# Reading a binder surface against bS6, one substitution at a time

Target, the small ribosomal subunit protein bS6 from Chloroflexota (possibly one domain of it): MKRSYEITVVFKLDANEEAMKESFEQIKGFIEADGQGTVTKIDTTHWGRRRLAYEIEGQREAYYVIYYADVESGAIDELERELRLSPQVLRHLVVRADE

Starting binder, a 92-residue minibinder: SEEELLEEAIDVVERFFDELKEEYGITGRIVGVNPKKEENGYIFDVLVDAEHDGEIKLAHLRVIYDEDTNLYRLKAKGIPLLGNVERTYRPR

A model of the two together, with the target as the first chain:
Amino acid sequence: MKRSYEITVVFKLDANEEAMKESFEQIKGFIEADGQGTVTKIDTTHWGRRRLAYEIEGQREAYYVIYYADVESGAIDELERELRLSPQVLRHLVVRADE
Amino acid sequence: SEEELLEEAIDVVERFFDELKEEYGITGRIVGVNPKKEENGYIFDVLVDAEHDGEIKLAHLRVIYDEDTNLYRLKAKGIPLLGNVERTYRPR
């Protein structure tokens, strides 16, 4: 059974705009893997590029993206694992949107 | 002013984590704040690195200021051990 999730991802900045877009698409791919999820909206502007209040992994700025997606609840643990292992991701937060 | 409300919202987040530190040993460090003006108040979206037992996880806090009641409502998601937490604060 799929449920609505908000998936916040804090990306390392890359000067190459195309590399940033590829990173956004890679995370979308993790969410949608094997048909377990469907991304319904990607918000790149609510937070966008932000100065961090403190340095994380040598970064003083980062790019914040919110993915809104319908995901099988049984797939969330693997999604969180993929996010933890992704070198371009500084932080992530997966929460149910319907709570 | 927006600046004054932002300072109060940050104070609310700090009070929240002071309480969580005392109650559960959970600490928090603000990563970013995004204010948004609403018709009768303000909403402050706050991202926090929440730490427990040496592990850091991102948490999302929404601090809602209601001009009619002069109260701050804090809704937190992703808090270690607790998950979702809601509390209400008076201005100082």

Where do these two meet? On the target, the site combines strand residues such as Arg50, Tyr64, Arg91, His92, Leu93 and Val95 with loop residues His46, Trp47, Ala53 and Tyr54. It is a mixed surface, greasy and aromatic in places, positively charged in others.

The binder meets it with its strands. On strand 1, Arg29 and Val31 pack on the target's Tyr54, Val31's backbone bonds with Ala53, and Asn34 hydrogen-bonds around His46 and Arg50 while packing on Trp47. On strand 2, Asp45 bonds to His46, Leu47 packs on Trp47 and Tyr64, and Asp49 pairs with Arg91 and bonds to Tyr54. Leu58 on strand 3 covers Arg91, His92 and Leu93, and Lys77 on strand 4 lies against Val95.

Every structure and outcome here is computed; nobody has made or tested any of these binders. Each step starts from the best design so far, and only a predicted improvement replaces it.

## Ala59Leu

Is the Ala59Leu variant a stronger binder than the best design so far, here the starting binder? No, it is predicted to be far weaker. Ala59, on strand 3, only grazes the target's Leu93. With leucine there, the model cannot settle on a reliable bound arrangement. Leucine is larger than alanine, so the likely trouble is bulk where there is little room. The starting binder stays.

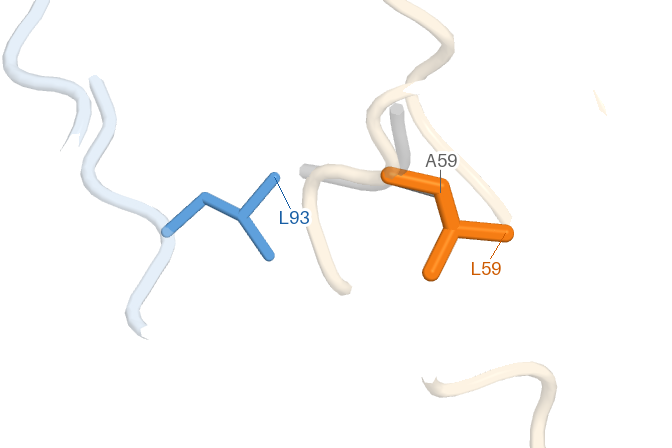
Ala59Leu near the target's Leu93, with the old side chain in gray, the new one in orange and the target's residues in blue. In every panel, a dashed line is a polar contact in that particular model; only those that persist from model to model count as bonds in the text.

## Val33Glu + Asn34Gly + Lys77Asp + Asn84Ser

Does the variant with these four substitutions hold on to the target more tightly? Seemingly not; its predicted grip loosens badly, and the bound pose becomes uncertain. Val33 lightly touches Trp47 and Arg50, Lys77 packs on Val95, and Asn84 has no lasting contact. Asn34 does more, bonding to His46's backbone and to Arg50. Glycine has no side chain to do any of that, which may be part of the loss, though the four changes cannot be separated. The starting binder stays.

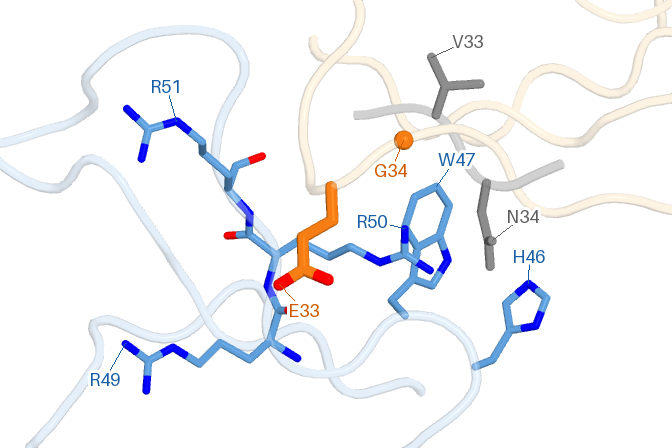
Val33Glu and Asn34Gly, laid onto the earlier design's pose, near the target's His46, Trp47 and Arg50.

## Ile30Val + Gly32Asp + Asp45Ser + Leu58Ile

Suppose these four substitutions were introduced into the binder. What would happen to its binding? It would probably weaken a great deal, by the model's reckoning, with no trustworthy pose left. Ile30 and Gly32 make only light contacts, with Ala53 and Tyr54 and with Trp47. Leu58 covers Arg91, His92 and Leu93, and isoleucine is just as greasy. Asp45 bonds to His46; serine lacks its negative charge, which may matter, but the step doesn't isolate it. The starting binder stays.

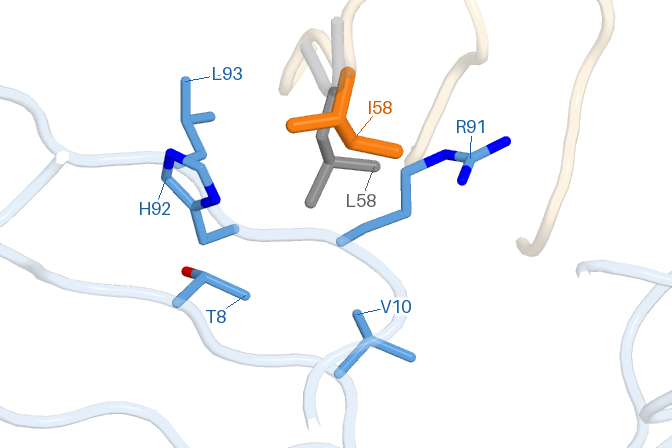
Leu58Ile near the target's Arg91, His92 and Leu93.

## Glu4Leu + Asn34Met + Ile56Glu + Asn84Asp

Can you tell me, please, whether binding to the target gets worse or better with this variant? Much worse, most likely, says the prediction, and again the pose is lost. Glu4, on helix 1, and Asn84, on strand 5, have no steady contact to lose, and Ile56 merely brushes Arg91. Methionine at 34 gives up asparagine's hydrogen bonds but could still pack on Trp47. The contacts don't single out a cause. The starting binder stays.

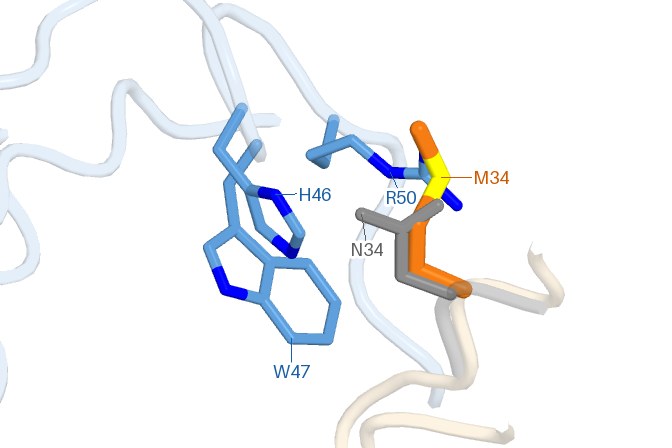
Asn34Met near the target's His46, Trp47 and Arg50.

## Ile30Val + Asp49Gly + Ile56Val + Lys77Trp

Is this variant a stronger binder than the best design so far? No, it is predicted to be far weaker, without a dependable pose. The substitutions at 30 and 56 are small trims at lightly touching positions. Lys77Trp swaps a charged chain for a bulky aromatic one beside Val95. Asp49 is the binder's partner for Arg91, and glycine cannot form that salt bridge, a plausible share of the damage. The starting binder stays.

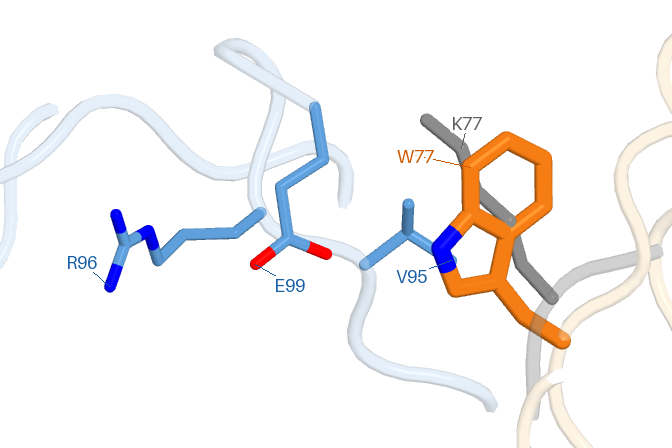
Lys77Trp near the target's Val95, Arg96 and Glu99.

## Arg29Gln + Lys37Arg + Asp45Ser + His60Leu

Does this variant hold on to the target more tightly? Seemingly not; its modelled grip loosens, though less drastically than in the steps before. The pose survives, so we can compare contacts. Gln29 still packs on Tyr54, and residue 37 touches nothing either way. Leu60 brushes Glu6 and Leu93, where His60 brushed Leu93 alone, and the binder's Arg62 gains a salt bridge with Glu6. Ser45 keeps the packing on Trp47 but loses the bond to His46, which may outweigh that gain. The starting binder stays.

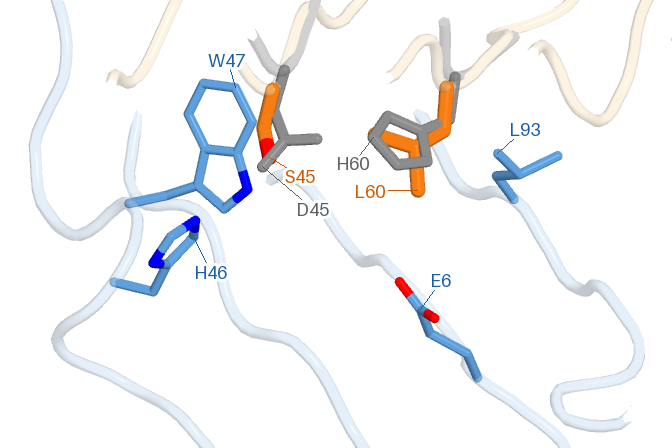
Asp45Ser and His60Leu near the target's Glu6, His46, Trp47 and Leu93.

## Arg29Lys + His60Tyr

Suppose Arg29Lys and His60Tyr were introduced into the binder. What would happen to its binding? It would likely improve, according to the model. Lys29 keeps both the positive charge and the packing on Tyr54. On strand 3, His60 only grazes Leu93, whereas Tyr60 packs on the target's Trp47 and hydrogen-bonds to it. The binder's Leu47 also picks up Thr8. One aromatic ring against another is a reasonable explanation, but the two substitutions arrive together. Both are carried forward.

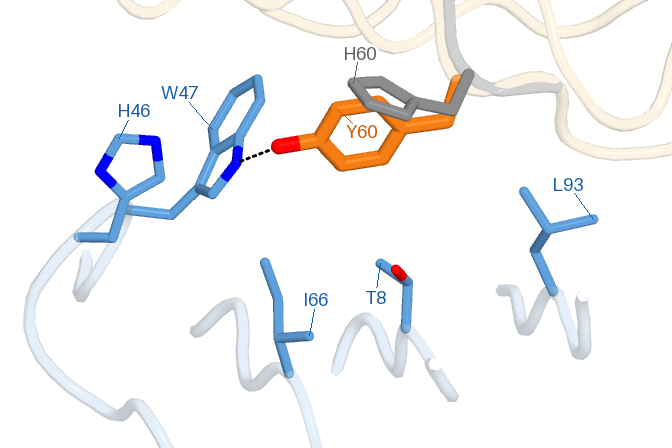
His60Tyr near the target's Trp47 and Leu93.

## Leu47Phe

Can you tell me, please, whether binding to the target gets worse or better with the Leu47Phe variant? Better, most likely, on the computed evidence. On strand 2, Leu47 packs on the target's Thr8, Trp47 and Tyr64, and Phe47 packs on the same three. Meanwhile Tyr60 loses its packing and hydrogen bond with Trp47. The gain comes despite that loss, perhaps because a larger, aromatic side chain suits two aromatic neighbors. This substitution stands alone, so the gain is its own, and Phe47 is carried forward.

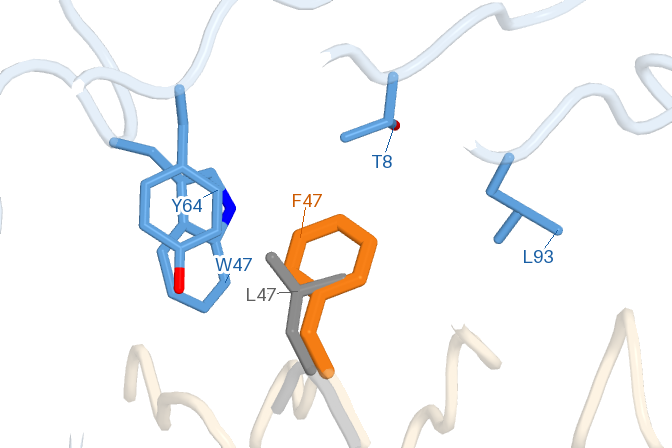
Leu47Phe near the target's Thr8, Trp47, Tyr64 and Leu93.

## Gly78Gln

Is the Gly78Gln variant a stronger binder than the best design so far? No, it is predicted to be far weaker. Yet look at the contacts: Gly78, on strand 4, barely meets Leu93, while Gln78 packs on it, and the binder's Phe47 and Tyr60 now do so too. More contact, worse forecast. The contacts don't explain this result, and it warns us against simply counting them. Gly78 stays.

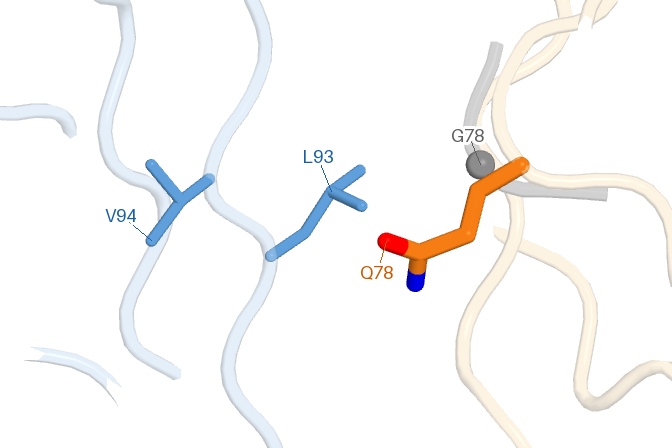
Gly78Gln near the target's Leu93 and Val94.

## Ala59Met + Lys77Tyr

Does this variant hold on to the target more tightly? Seemingly not; its grip is forecast to loosen severely. Met59 brushes Leu93 just as Ala59 does. Lys77, in the best design so far, packs on Val95, hydrogen-bonds to Arg96's backbone and forms a salt bridge with Asp98. Tyr77 keeps only the packing. Losing a positive charge beside an acidic residue is a likely cost, though the larger side chain at 59 may contribute. Neither substitution is kept.

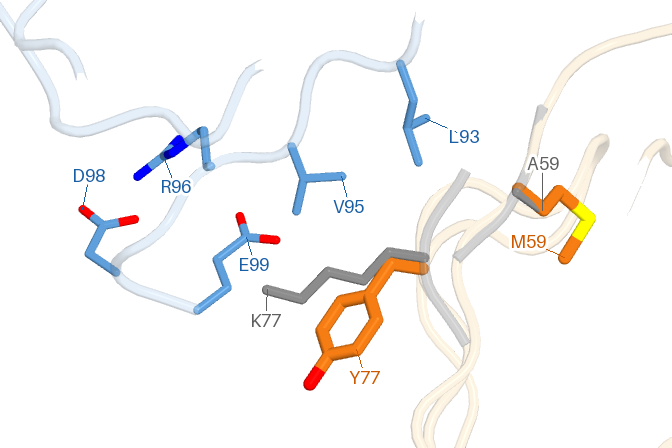
Ala59Met and Lys77Tyr near the target's Leu93, Val95, Arg96 and Asp98.

## Lys29Arg + Asn34Ile + Phe47Leu + Leu58Gly

Suppose these four substitutions were introduced into the binder. What would happen to its binding? It would probably weaken sharply in the model, which finds no convincing pose. Two of them, at 29 and 47, restore the starting residues. Ile34 cannot make Asn34's hydrogen bonds to His46 and Arg50. Gly58 has no side chain to cover Arg91, His92 and Leu93, probably a serious gap. How the blame divides is unknown, and the best design so far is unchanged.

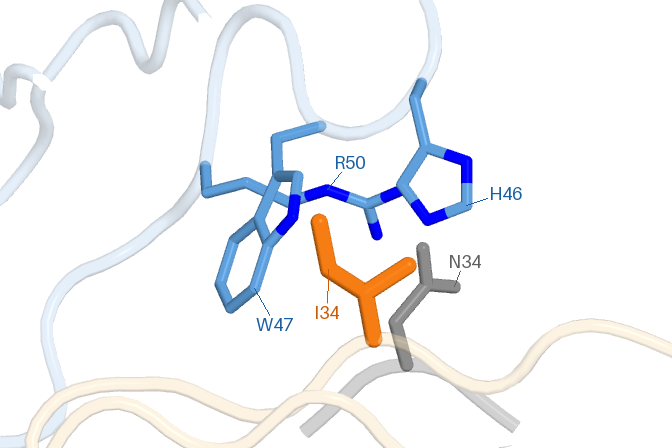
Asn34Ile near the target's His46, Trp47 and Arg50.

## Phe47Asn + Ile56Tyr + Lys77Arg + Gly78Met

Can you tell me, please, whether binding to the target gets worse or better with this variant? Far worse, most likely, as predicted, and the pose dissolves. Arg77 keeps lysine's charge, Tyr56 and Met78 are bigger than what they replace, and Asn47 puts a small polar group where Phe47 packs on Thr8, Trp47 and Tyr64. That last mismatch is a fair suspect, but only a suspect among four. None is kept.

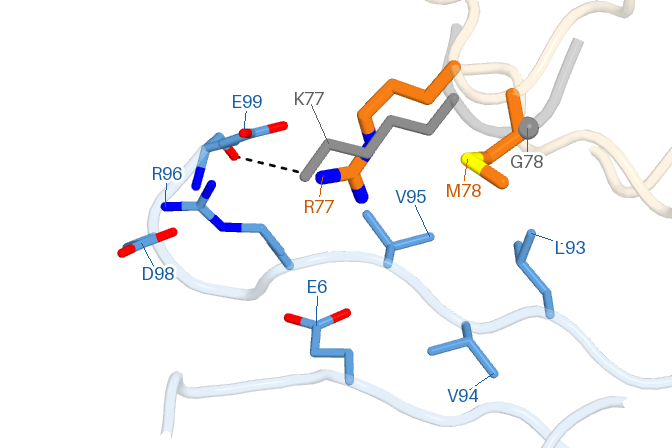
Lys77Arg and Gly78Met near the target's Leu93, Val95, Arg96 and Asp98.

## Ile30Leu + Phe47Tyr

Is this variant a stronger binder than the best design so far? No, the two are predicted to be about equivalent. Ile30 lightly touches Ala53 and Tyr54; Leu30 packs on Ala53. Tyr47 keeps all of Phe47's packing and adds a hydrogen bond to Thr8. The aromatic ring is still there, which may be why little changes, and the extra bond brings no visible gain. Ile30 and Phe47 stay.

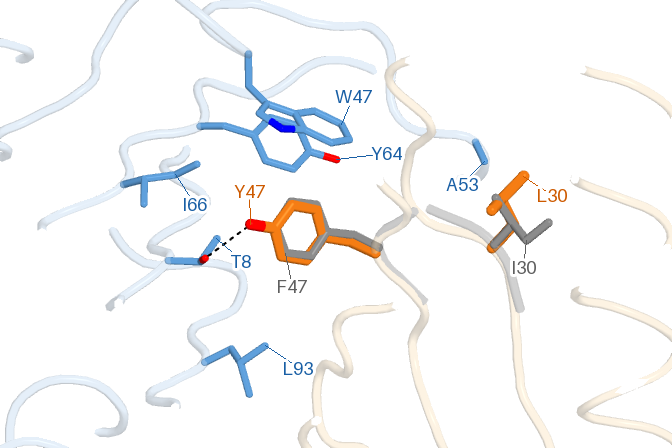
Ile30Leu and Phe47Tyr near the target's Thr8, Trp47, Ala53 and Tyr64.

## Val31Leu + Val33Ile + Asn34Leu + Gly78Lys

Does this variant hold on to the target more tightly? Seemingly yes, in the model. Leu31 keeps its backbone bond with Ala53 and packs on Leu52, Tyr54 and Ile56. Ile33 still makes only light contact with Trp47. Leu34 trades asparagine's hydrogen bonds for packing on His46, Trp47 and Arg50. Lys78 packs on Leu93 and Val95, and Phe47 gains Leu93. The added greasy packing may repay the lost bonds, but no single substitution earns the credit. All four are carried forward.

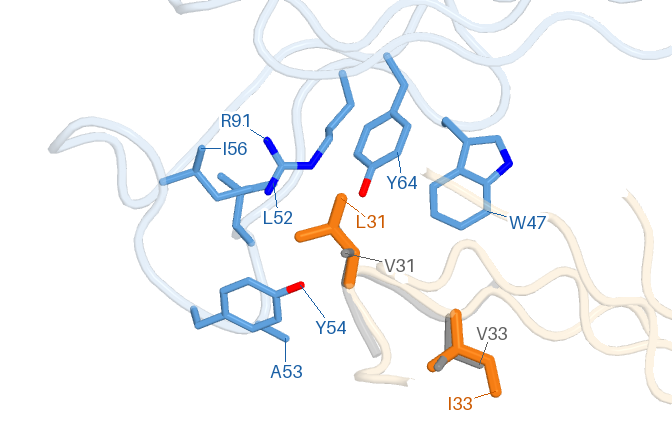
Val31Leu and Val33Ile near the target's Trp47, Leu52, Ala53, Tyr54 and Ile56.

## Lys29Val + Leu34Gln + Leu58Met + Lys77His

Suppose these four substitutions were introduced into the binder. What would happen to its binding? It would probably weaken, by the computed ranking. Val29 still packs on Tyr54. Gln34 recovers hydrogen bonds to His46 and Arg50, and Met58 reaches Thr8 and Val10 but gives up Leu93. His77 packs on Val95 and Glu99 without Lys77's bond to Glu99's backbone. The unchanged Leu31 loses Leu52, Ile56 and its backbone bond with Ala53, perhaps the larger cost. None is kept.

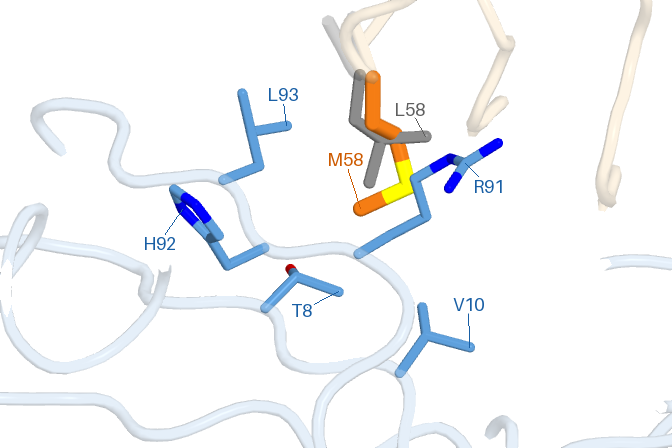
Leu58Met near the target's Thr8, Val10, Arg91, His92 and Leu93.

## Asp45Pro + Ile56Ala + Leu58Phe + Ala59Glu

Can you tell me, please, whether binding to the target gets worse or better with this variant? Far worse, most likely, in the prediction. Pro45 packs on Trp47, and Phe58 adds Val10 and Arg91 to its packing. But Ala56 loses its touch on Arg91, and packing fades elsewhere: Leu34 on His46, Asp49 on Arg91, Lys77 on Val95. Glu59 sets a charge beside greasy Leu93, a probable but unproven fault. None is kept.

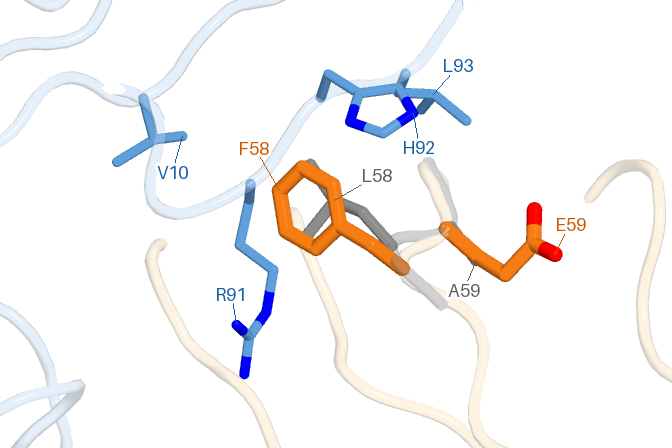
Leu58Phe and Ala59Glu near the target's Val10, Arg91, His92 and Leu93.

## Glu38Lys + Val46Ser + Tyr60Phe + Ala76Gly

Is this variant a stronger binder than the best design so far? Yes, it is predicted to be stronger. Where is the reason? Residues 38 and 76 touch nothing before or after. Ser46 just reaches Trp47, where Val46 had no steady contact, and Phe60 brushes Leu93 as Tyr60 did. These contacts are too slight to account for the gain. All four substitutions are carried forward.

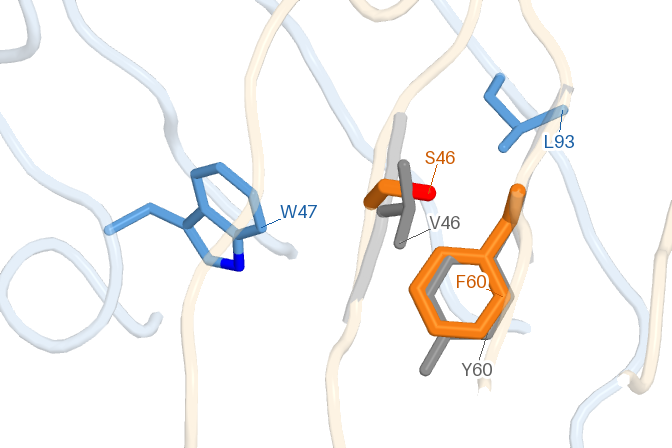
Val46Ser and Tyr60Phe near the target's Trp47 and Leu93.

## The design that remains

This last variant is the overall best, predicted to be far better than the start: SEEELLEEAIDVVERFFDELKEEYGITGKILGILPKKKENGYIFDSFVDAEHDGEIKLAFLRVIYDEDTNLYRLKGKKIPLLGNVERTYRPR

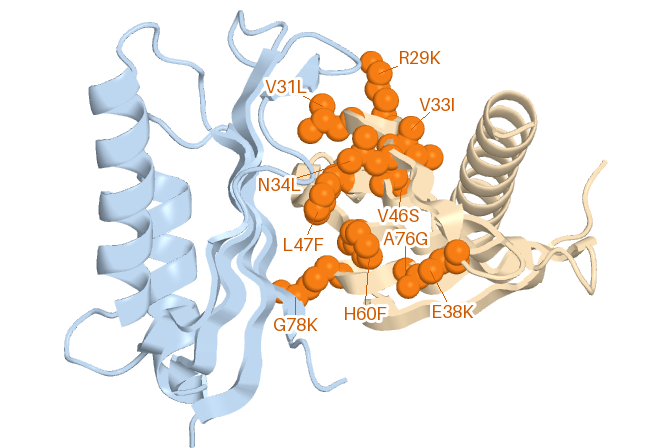
The whole final complex, with the target in pale blue, the binder in pale orange and the side chains that differ from the start as orange spheres.

## What this target wants from a binder

What should we take away? The predictions favor an aromatic side chain at binder position 47, against the target's Thr8, Trp47 and Tyr64. Phenylalanine beats leucine there on its own, and tyrosine looks about as good.

Along strand 1, they favor leucine at 31, against Leu52, Tyr54 and Ile56, and at 34, against Trp47 and Arg50. Both arrive in company, so the evidence is shared. Position 34 is also particular: glycine, methionine, isoleucine and glutamine all appear in weaker variants, never alone.

Keep Asp49 for Arg91 and Tyr54, and Leu58 for Arg91, His92 and Leu93; every variant that alters either is predicted to be weaker, though always with other changes. Lysine suits 29, beside Tyr54. It also looks best at 77, beside Val95, where every replacement tried, even arginine, falls in a losing group. At 78, lysine joins a winning group and finally pairs with Glu80, while glutamine alone is predicted to do great harm.

What should be avoided? Above all, bulk at 59: leucine alone is predicted to be very damaging, and methionine and glutamate appear only in much weaker variants. Be wary, too, of replacing Asp45, since serine and proline both sit in losing groups. And don't trust contacts alone, because Gly78Gln gains them and still falls far behind.